User: The target is an acetyltransferase from Mycobacteriaceae: MPNTQILAGPQVRLRPPAVEDAEALFTRIASDPEVTKYLAWRPHSGVTETRRVITTLFNVADEQTWLIEVDGEVAGLCARRRPQPYSVELGYCLARQWWGRGLMSEAVSLLLADVQPDPTVYRVTAHCHVDNAGSAGVLRRCGLTLEGRLARYGMFPNISDEPQDVLLFGKAVR

The starting design is an 80-residue minibinder: MYVVALNLKEVDGLTEKEKKKSFEEAFKEVEYHREKAKKIKNEKDRKMALKTLDEAEELVKEIEKKGKVGVSLDIIIEEV

This is the structural model for those sequences.
Amino acid sequence: MPNTQILAGPQVRLRPPAVEDAEALFTRIASDPEVTKYLAWRPHSGVTETRRVITTLFNVADEQTWLIEVDGEVAGLCARRRPQPYSVELGYCLARQWWGRGLMSEAVSLLLADVQPDPTVYRVTAHCHVDNAGSAGVLRRCGLTLEGRLARYGMFPNISDEPQDVLLFGKAVR
Amino acid sequence: MYVVALNLKEVDGLTEKEKKKSFEEAFKEVEYHREKAKKIKNEKDRKMALKTLDEAEELVKEIEKKGKVGVSLDIIIEEV
Repeated sequence: MPNTQILAGPQVRLRPPAVEDAEALFTRIASDPEVTKYLAWRPHSGVTETRRVITTLFNVADEQTWLIEVDGEVAGLCARRRPQPYSVELGYCLARQWWGRGLMSEAVSLLLADVQPDPTVYRVTAHCHVDNAGSAGVLRRCGLTLEGRLARYGMFPNISDEPQDVLLFGKAVR
Repeated sequence: MYVVALNLKEVDGLTEKEKKKSFEEAFKEVEYHREKAKKIKNEKDRKMALKTLDEAEELVKEIEKKGKVGVSLDIIIEEV
């Protein structure tokens, strides 16, 4: 289903990505190994790959993706998925120049606020690499609770070829 | 802080009367929320909400000018 939603807070604006965003997303996010370090995919090698992801992978099936804007600039990505009909899982990343300012916490808070009125959703989750203290901090500040450390749960190709431990965070919303 | 959620959709297959009504309803939705947003005490939140509503209104006007489809616009403004 197409994503037509805009979610706005005082510092960040979440909007649907468009193919015209490919250059900025590639330059600031998808090609940056520091941004992609804890993500499940390798840095993109060129803007053509980023354009293909925007047009073929974002907002398909149960996945919704927003571009994070800060002051009119492309600053990041965030997404929601439905791993079960009653559950929403979040994912996100932010370009390095915007780290450390509470902007990701605001973006996650916008997603949580948008999920709250949906009566079919009972819980929101996210997982992060055990060493990803920044992401864990965002999730705690947004009211998610650490539910466990999952041994060898996920692949993080920019860190290791072996499965890695993750921290699972969750919040019951009803 | 305040957040604004809006969902603007193009609606195909409408009669001319239905399209006209859809635009009237969308503009009313914007104005209702604009009056609500003016009352937000925090200046940063108020400016954000009003700017977002102005942008939504401009998008609705652009769609109306093309004359091909109607619209559906849902707006929520909440303190979180």

Where do they meet?

Advisor: The site combines a target strand around Ile6 and Ala8, the loop at Gly9 and Pro10, and a helix running through Leu110 and Ala113. The binder's first strand pairs with the target strand through backbone hydrogen bonds, and its second helix lies alongside. All structures and binding effects described here are computed by a model, not measured in a laboratory.

User: What does Asn7Asp do in the binder's first strand?

Advisor: It gives a better predicted binder and becomes the working design. Asp7 keeps the hydrogen bond that asparagine makes to target Thr4, and also settles against Thr4 and Gln5. A carboxylate of nearly the same size may be a better partner for these polar residues.

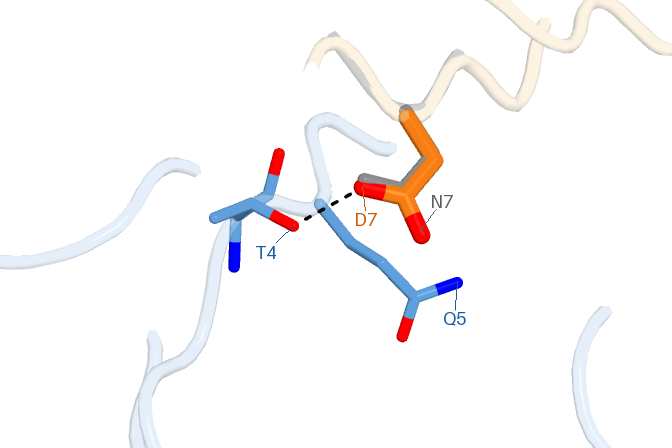
Asn7Asp beside target Thr4 and Gln5, with the old side chain gray, the new one orange and target residues blue. Each close-up shows one of several predicted models, with close polar atoms joined by dashes; only those that persist from model to model count as bonds in the text.

User: And Glu78Met, in the second strand?

Advisor: This variant scores above the working design, so the swap is kept. Glutamate has no lasting contact with the target, whereas methionine rests on target Ala113. Its flexible, nonpolar chain probably suits alanine's exposed methyl group better than a charge does.

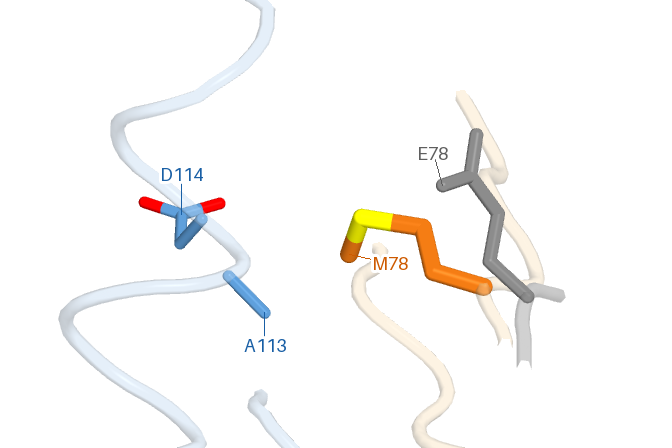
Glu78Met with target Ala113 and Asp114.

User: How about His33Asn, in the first helix?

Advisor: It scores level with the working design, and His33 stays. Neither side chain makes steady contact with the target, which fits the lack of change.

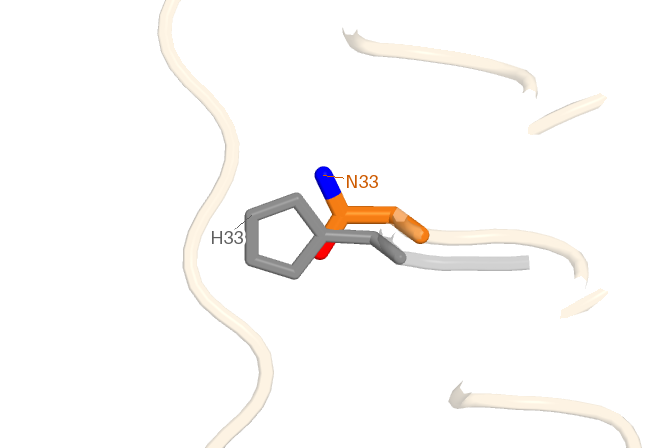
His33Asn, with no target residue near enough to draw.

User: What happens with Met48Glu, in the second helix?

Advisor: The variant is a far poorer predicted binder. Met48 covers target Ala8, Gly9 and Pro10, and with glutamate the model cannot place the binder reliably. That largely nonpolar patch likely offers little to compensate for burying a charge.

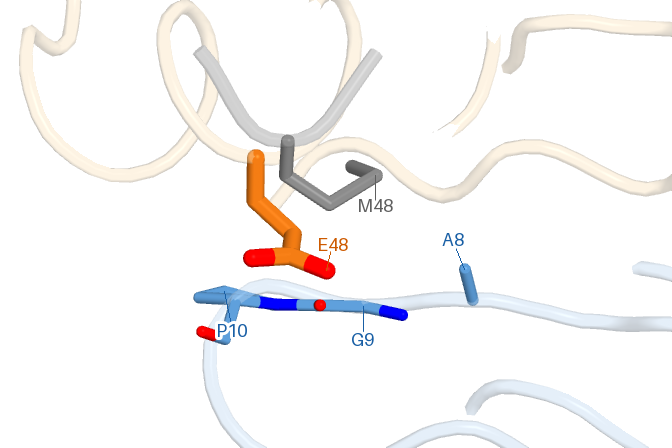
Met48Glu with target Ala8, Gly9 and Pro10.

User: And the opposite charge, Met48Arg?

Advisor: It scores far below the working design, so Met48 remains. Again no dependable binding arrangement emerges. Since both charges fare badly, the patch from target Ala8 to Pro10 seems to need a nonpolar partner.

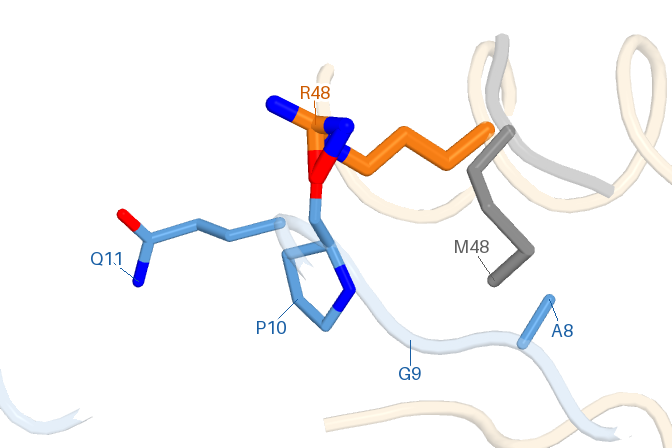
Met48Arg with target Ala8, Gly9, Pro10 and Gln11.

User: What about Tyr2Gln, in the first strand?

Advisor: This is a poorer predicted binder, and Tyr2 is retained. Both residues only graze target Ala8, Gly9 and Pro10, so the contacts don't explain the drop. Tyrosine may help support the binder's own strand.

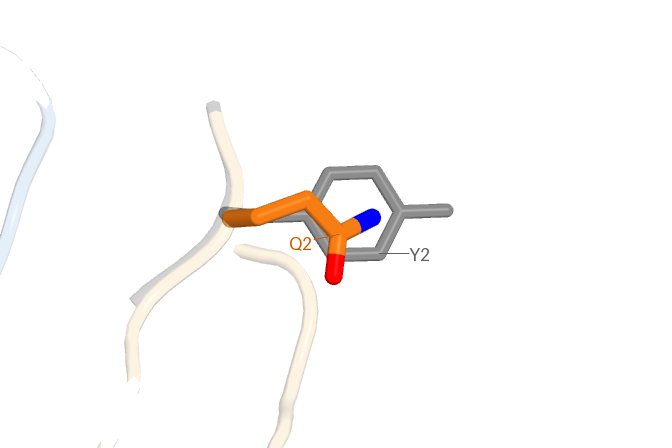
Tyr2Gln, with no target residue close enough to be shown.

User: Next door, what does Val3Gly do?

Advisor: It scores below the working design and is dropped. Val3 sits against target Leu110, while glycine merely brushes Leu110 and Ala8, and the binder shifts. Binder Leu8 gains a backbone hydrogen bond to target Thr4, and binder Thr52 and Leu59 meet target Gly9 and Ile6, respectively. But binder Met1, Leu6 and Asp7 lose their packing against target Glu106, Ile6 and Gln5, in that order. Valine's fit against Leu110 probably helps hold the strand in position.

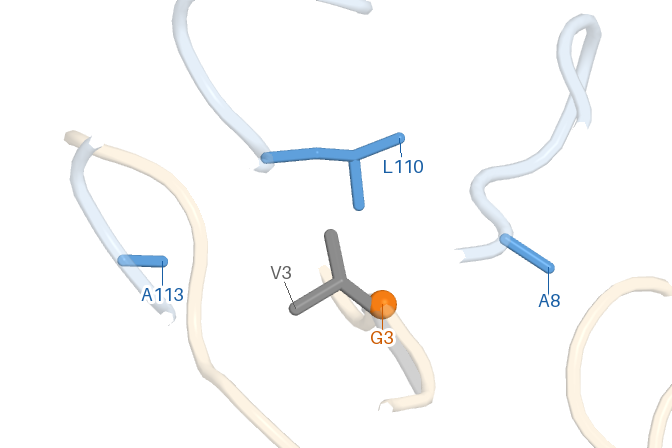
Val3Gly with target Ala8, Leu110 and Ala113.

User: How does Ile63Ala, in the second helix, fare?

Advisor: It makes a better predicted binder and is carried forward. Neither residue touches the target consistently, so the interface offers no explanation. The smaller side chain might change how the helix packs within the binder.

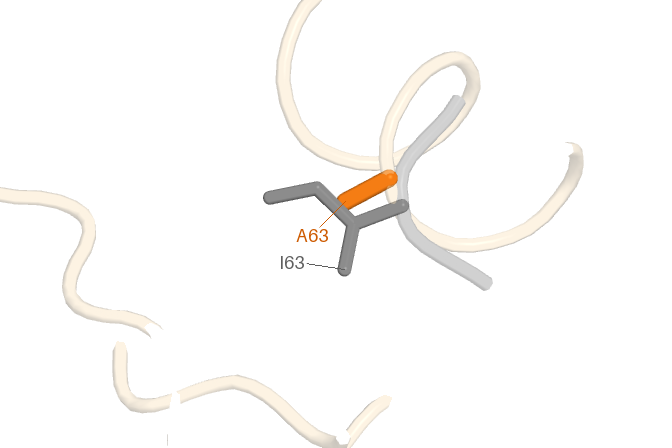
Ile63Ala, with no target residue within drawing range.

User: Back in the first strand, what about Asp7Phe?

Advisor: The variant scores far below the working design and is set aside. Phenylalanine lies against target Asn3 and Gln5 but cannot make aspartate's side-chain hydrogen bond to Thr4. Binder Leu8 picks up a backbone hydrogen bond to target Thr4, and binder Lys9 and Glu10 reach target Asn3 and Met1, respectively. These additions apparently cannot make up for a bulky ring in a polar spot.

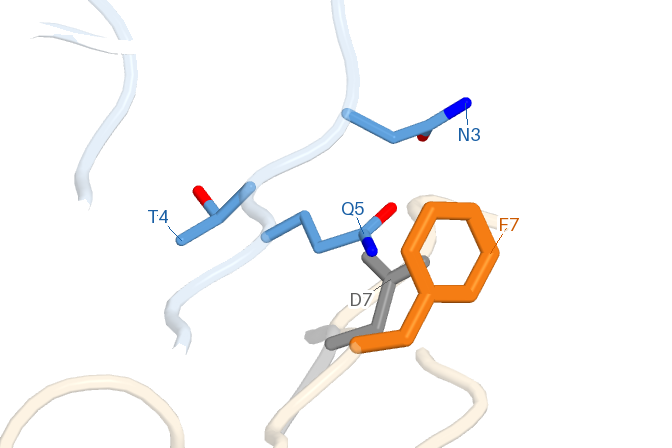
Asp7Phe with target Asn3, Thr4 and Gln5.

User: And Asp7Glu?

Advisor: That yields a poorer predicted binder, so Asp7 stays. Glutamate keeps the charge, the hydrogen bond to target Thr4 and the packing against Thr4 and Gln5. The contacts don't distinguish the two, though the longer chain may be harder to hold in place.

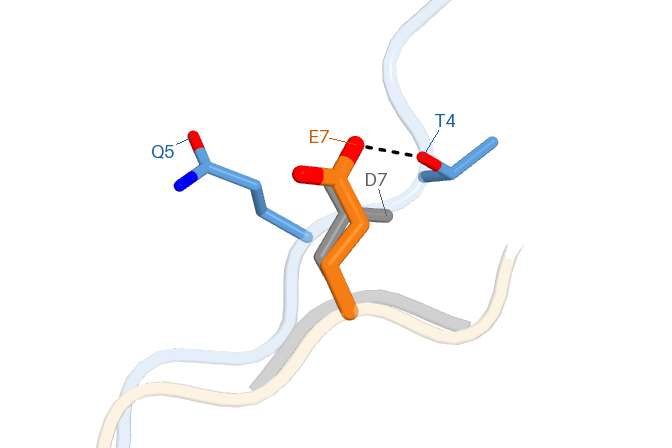
Asp7Glu with target Thr4 and Gln5.

User: What does Leu6Ile do, in the same strand?

Advisor: It scores about even with the working design, which keeps Leu6. Either residue forms a backbone hydrogen bond with target Ile6 and nestles against it. The two nonpolar isomers appear interchangeable here.

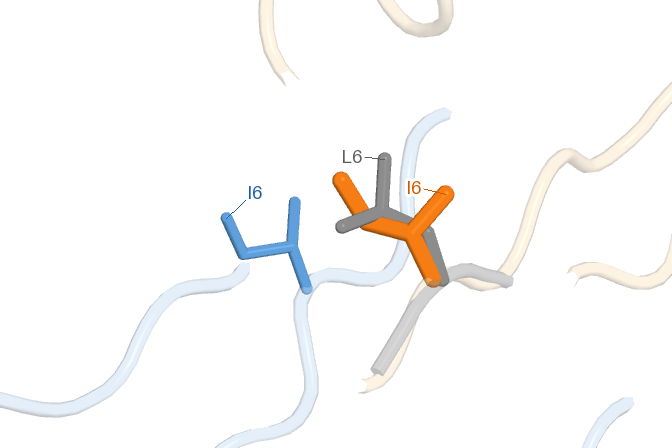
Binder swap Leu6Ile with target Ile6.

User: And Leu6Gln?

Advisor: This one scores below the working design and is not adopted. The backbone hydrogen bond and the contact with target Ile6 both persist. The likely difference is chemical: leucine and isoleucine offer that hydrophobic residue a matching surface, while glutamine brings a polar amide.

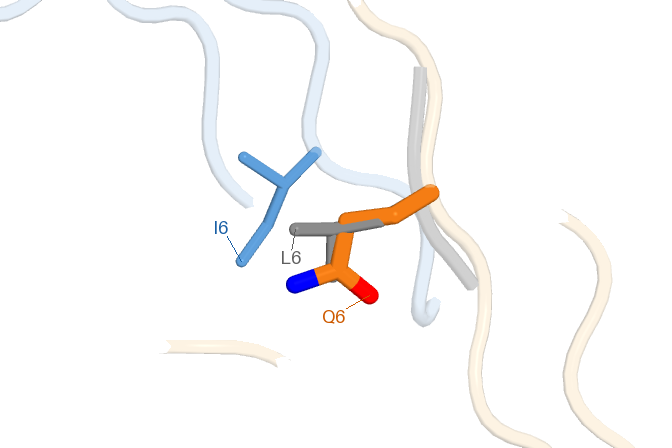
Binder swap Leu6Gln with target Ile6.

User: What about Ala5Leu, one residue earlier?

Advisor: The result is a better predicted binder, and it becomes the working design. Alanine only skims target Ile6, Leu7 and Asp114, whereas leucine reaches far enough to press against Leu7 and Asp114. Filling this space between the target's strand and helix seems to outweigh binder Asp7 losing its packing against target Thr4.

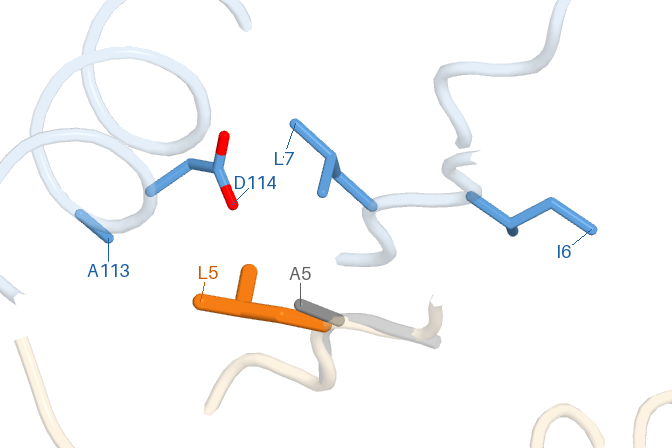
Ala5Leu with target Ile6, Leu7, Ala113 and Asp114.

User: What happens with Leu5Tyr?

Advisor: It is a much poorer predicted binder, so Leu5 is kept. Tyrosine still meets target Leu7 and Asp114, and adds packing and a hydrogen bond with Gln5. The contacts alone don't account for the fall. Perhaps the space fits leucine but is awkward for a long, rigid ring with a polar tip.

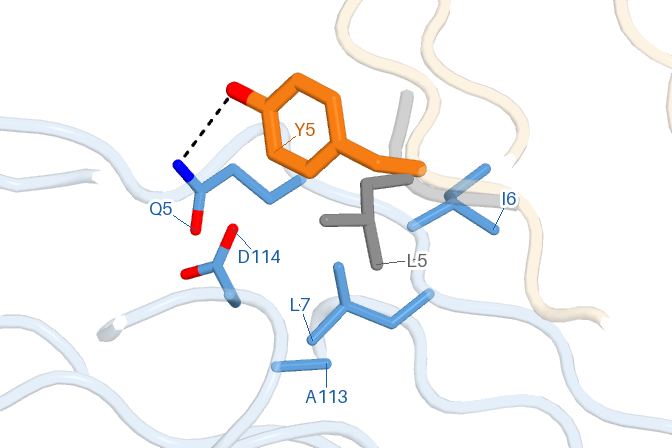
Leu5Tyr with target Gln5, Ile6, Leu7, Ala113 and Asp114.

User: And Leu8Asp, further along that strand?

Advisor: It scores far below the working design and is discarded. Leu8 has only a glancing contact with target Thr4, yet with aspartate the binder's placement becomes uncertain. So small a contact hardly explains this. Leucine may instead stabilize the binder's fold, and aspartate is generally a poor strand former.

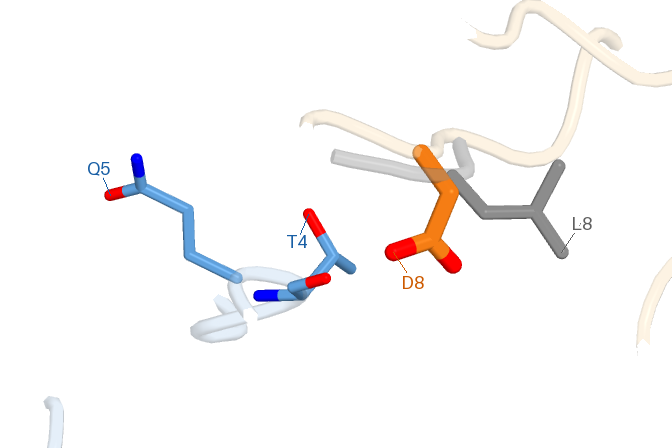
Leu8Asp laid onto the earlier design's pose, with target Thr4 and Gln5.

User: How does Val3Ile compare?

Advisor: It is a poorer predicted binder, and Val3 remains. Isoleucine leans on target Leu110 just as valine does, so no lost contact explains it. With glycine also scoring lower, the position may be closely matched to valine's size.

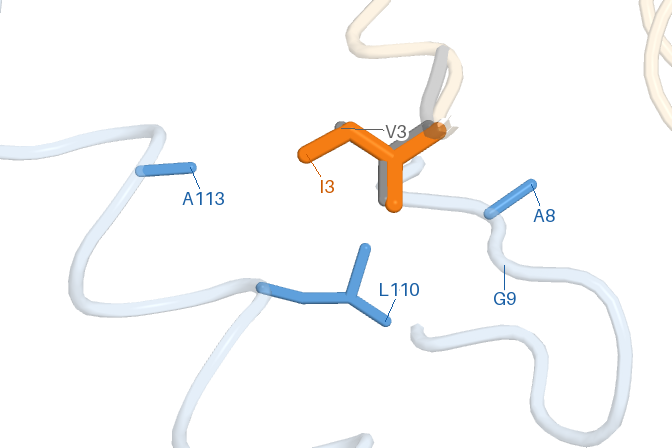
Val3Ile with target Ala8, Gly9, Leu110 and Ala113.

User: Which design is best overall?

Advisor: The one carrying Asn7Asp, Glu78Met, Ile63Ala and Ala5Leu. It is a far better predicted binder than the start, with a confidently modelled interface.

Its sequence is: MYVVLLDLKEVDGLTEKEKKKSFEEAFKEVEYHREKAKKIKNEKDRKMALKTLDEAEELVKEAEKKGKVGVSLDIIIMEV

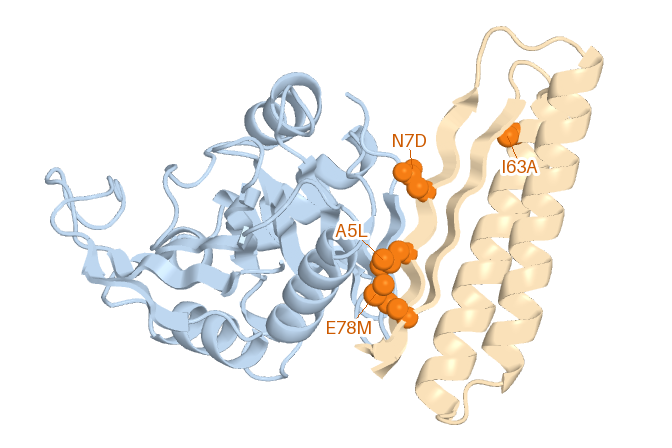
The final complex, with the target pale blue, the binder pale orange and side chains that differ from the start as orange spheres.

User: So what does this target want from a binder?

Advisor: The predictions favor a paired strand, with binder Val4 and Leu6 making backbone hydrogen bonds to target Ala8 and Ile6. Along it, they favor valine at position 3 against target Leu110, leucine at 5 against Leu7 and Asp114, leucine or isoleucine at 6 against Ile6, and a short aspartate at 7 bonded to Thr4.

Beyond that strand, they favor methionine at 48 over target Ala8 to Pro10, and at 78 against Ala113. The final model also has a salt bridge from binder Glu55 to target Arg13, and packing from binder Met1, Lys44, Thr52 and Ile76, though no swap tests these. Tyr2, Leu8 and Ala63 are preferred over the alternatives tried despite little or no target contact.

The predictions argue most strongly against either charge at binder position 48, aspartate at 8, tyrosine at 5 and phenylalanine at 7. They also disfavor glycine or isoleucine at 3, glutamine at 2 or 6, and glutamate at 7. Suitable size and polarity appear to matter more here than simply adding contacts.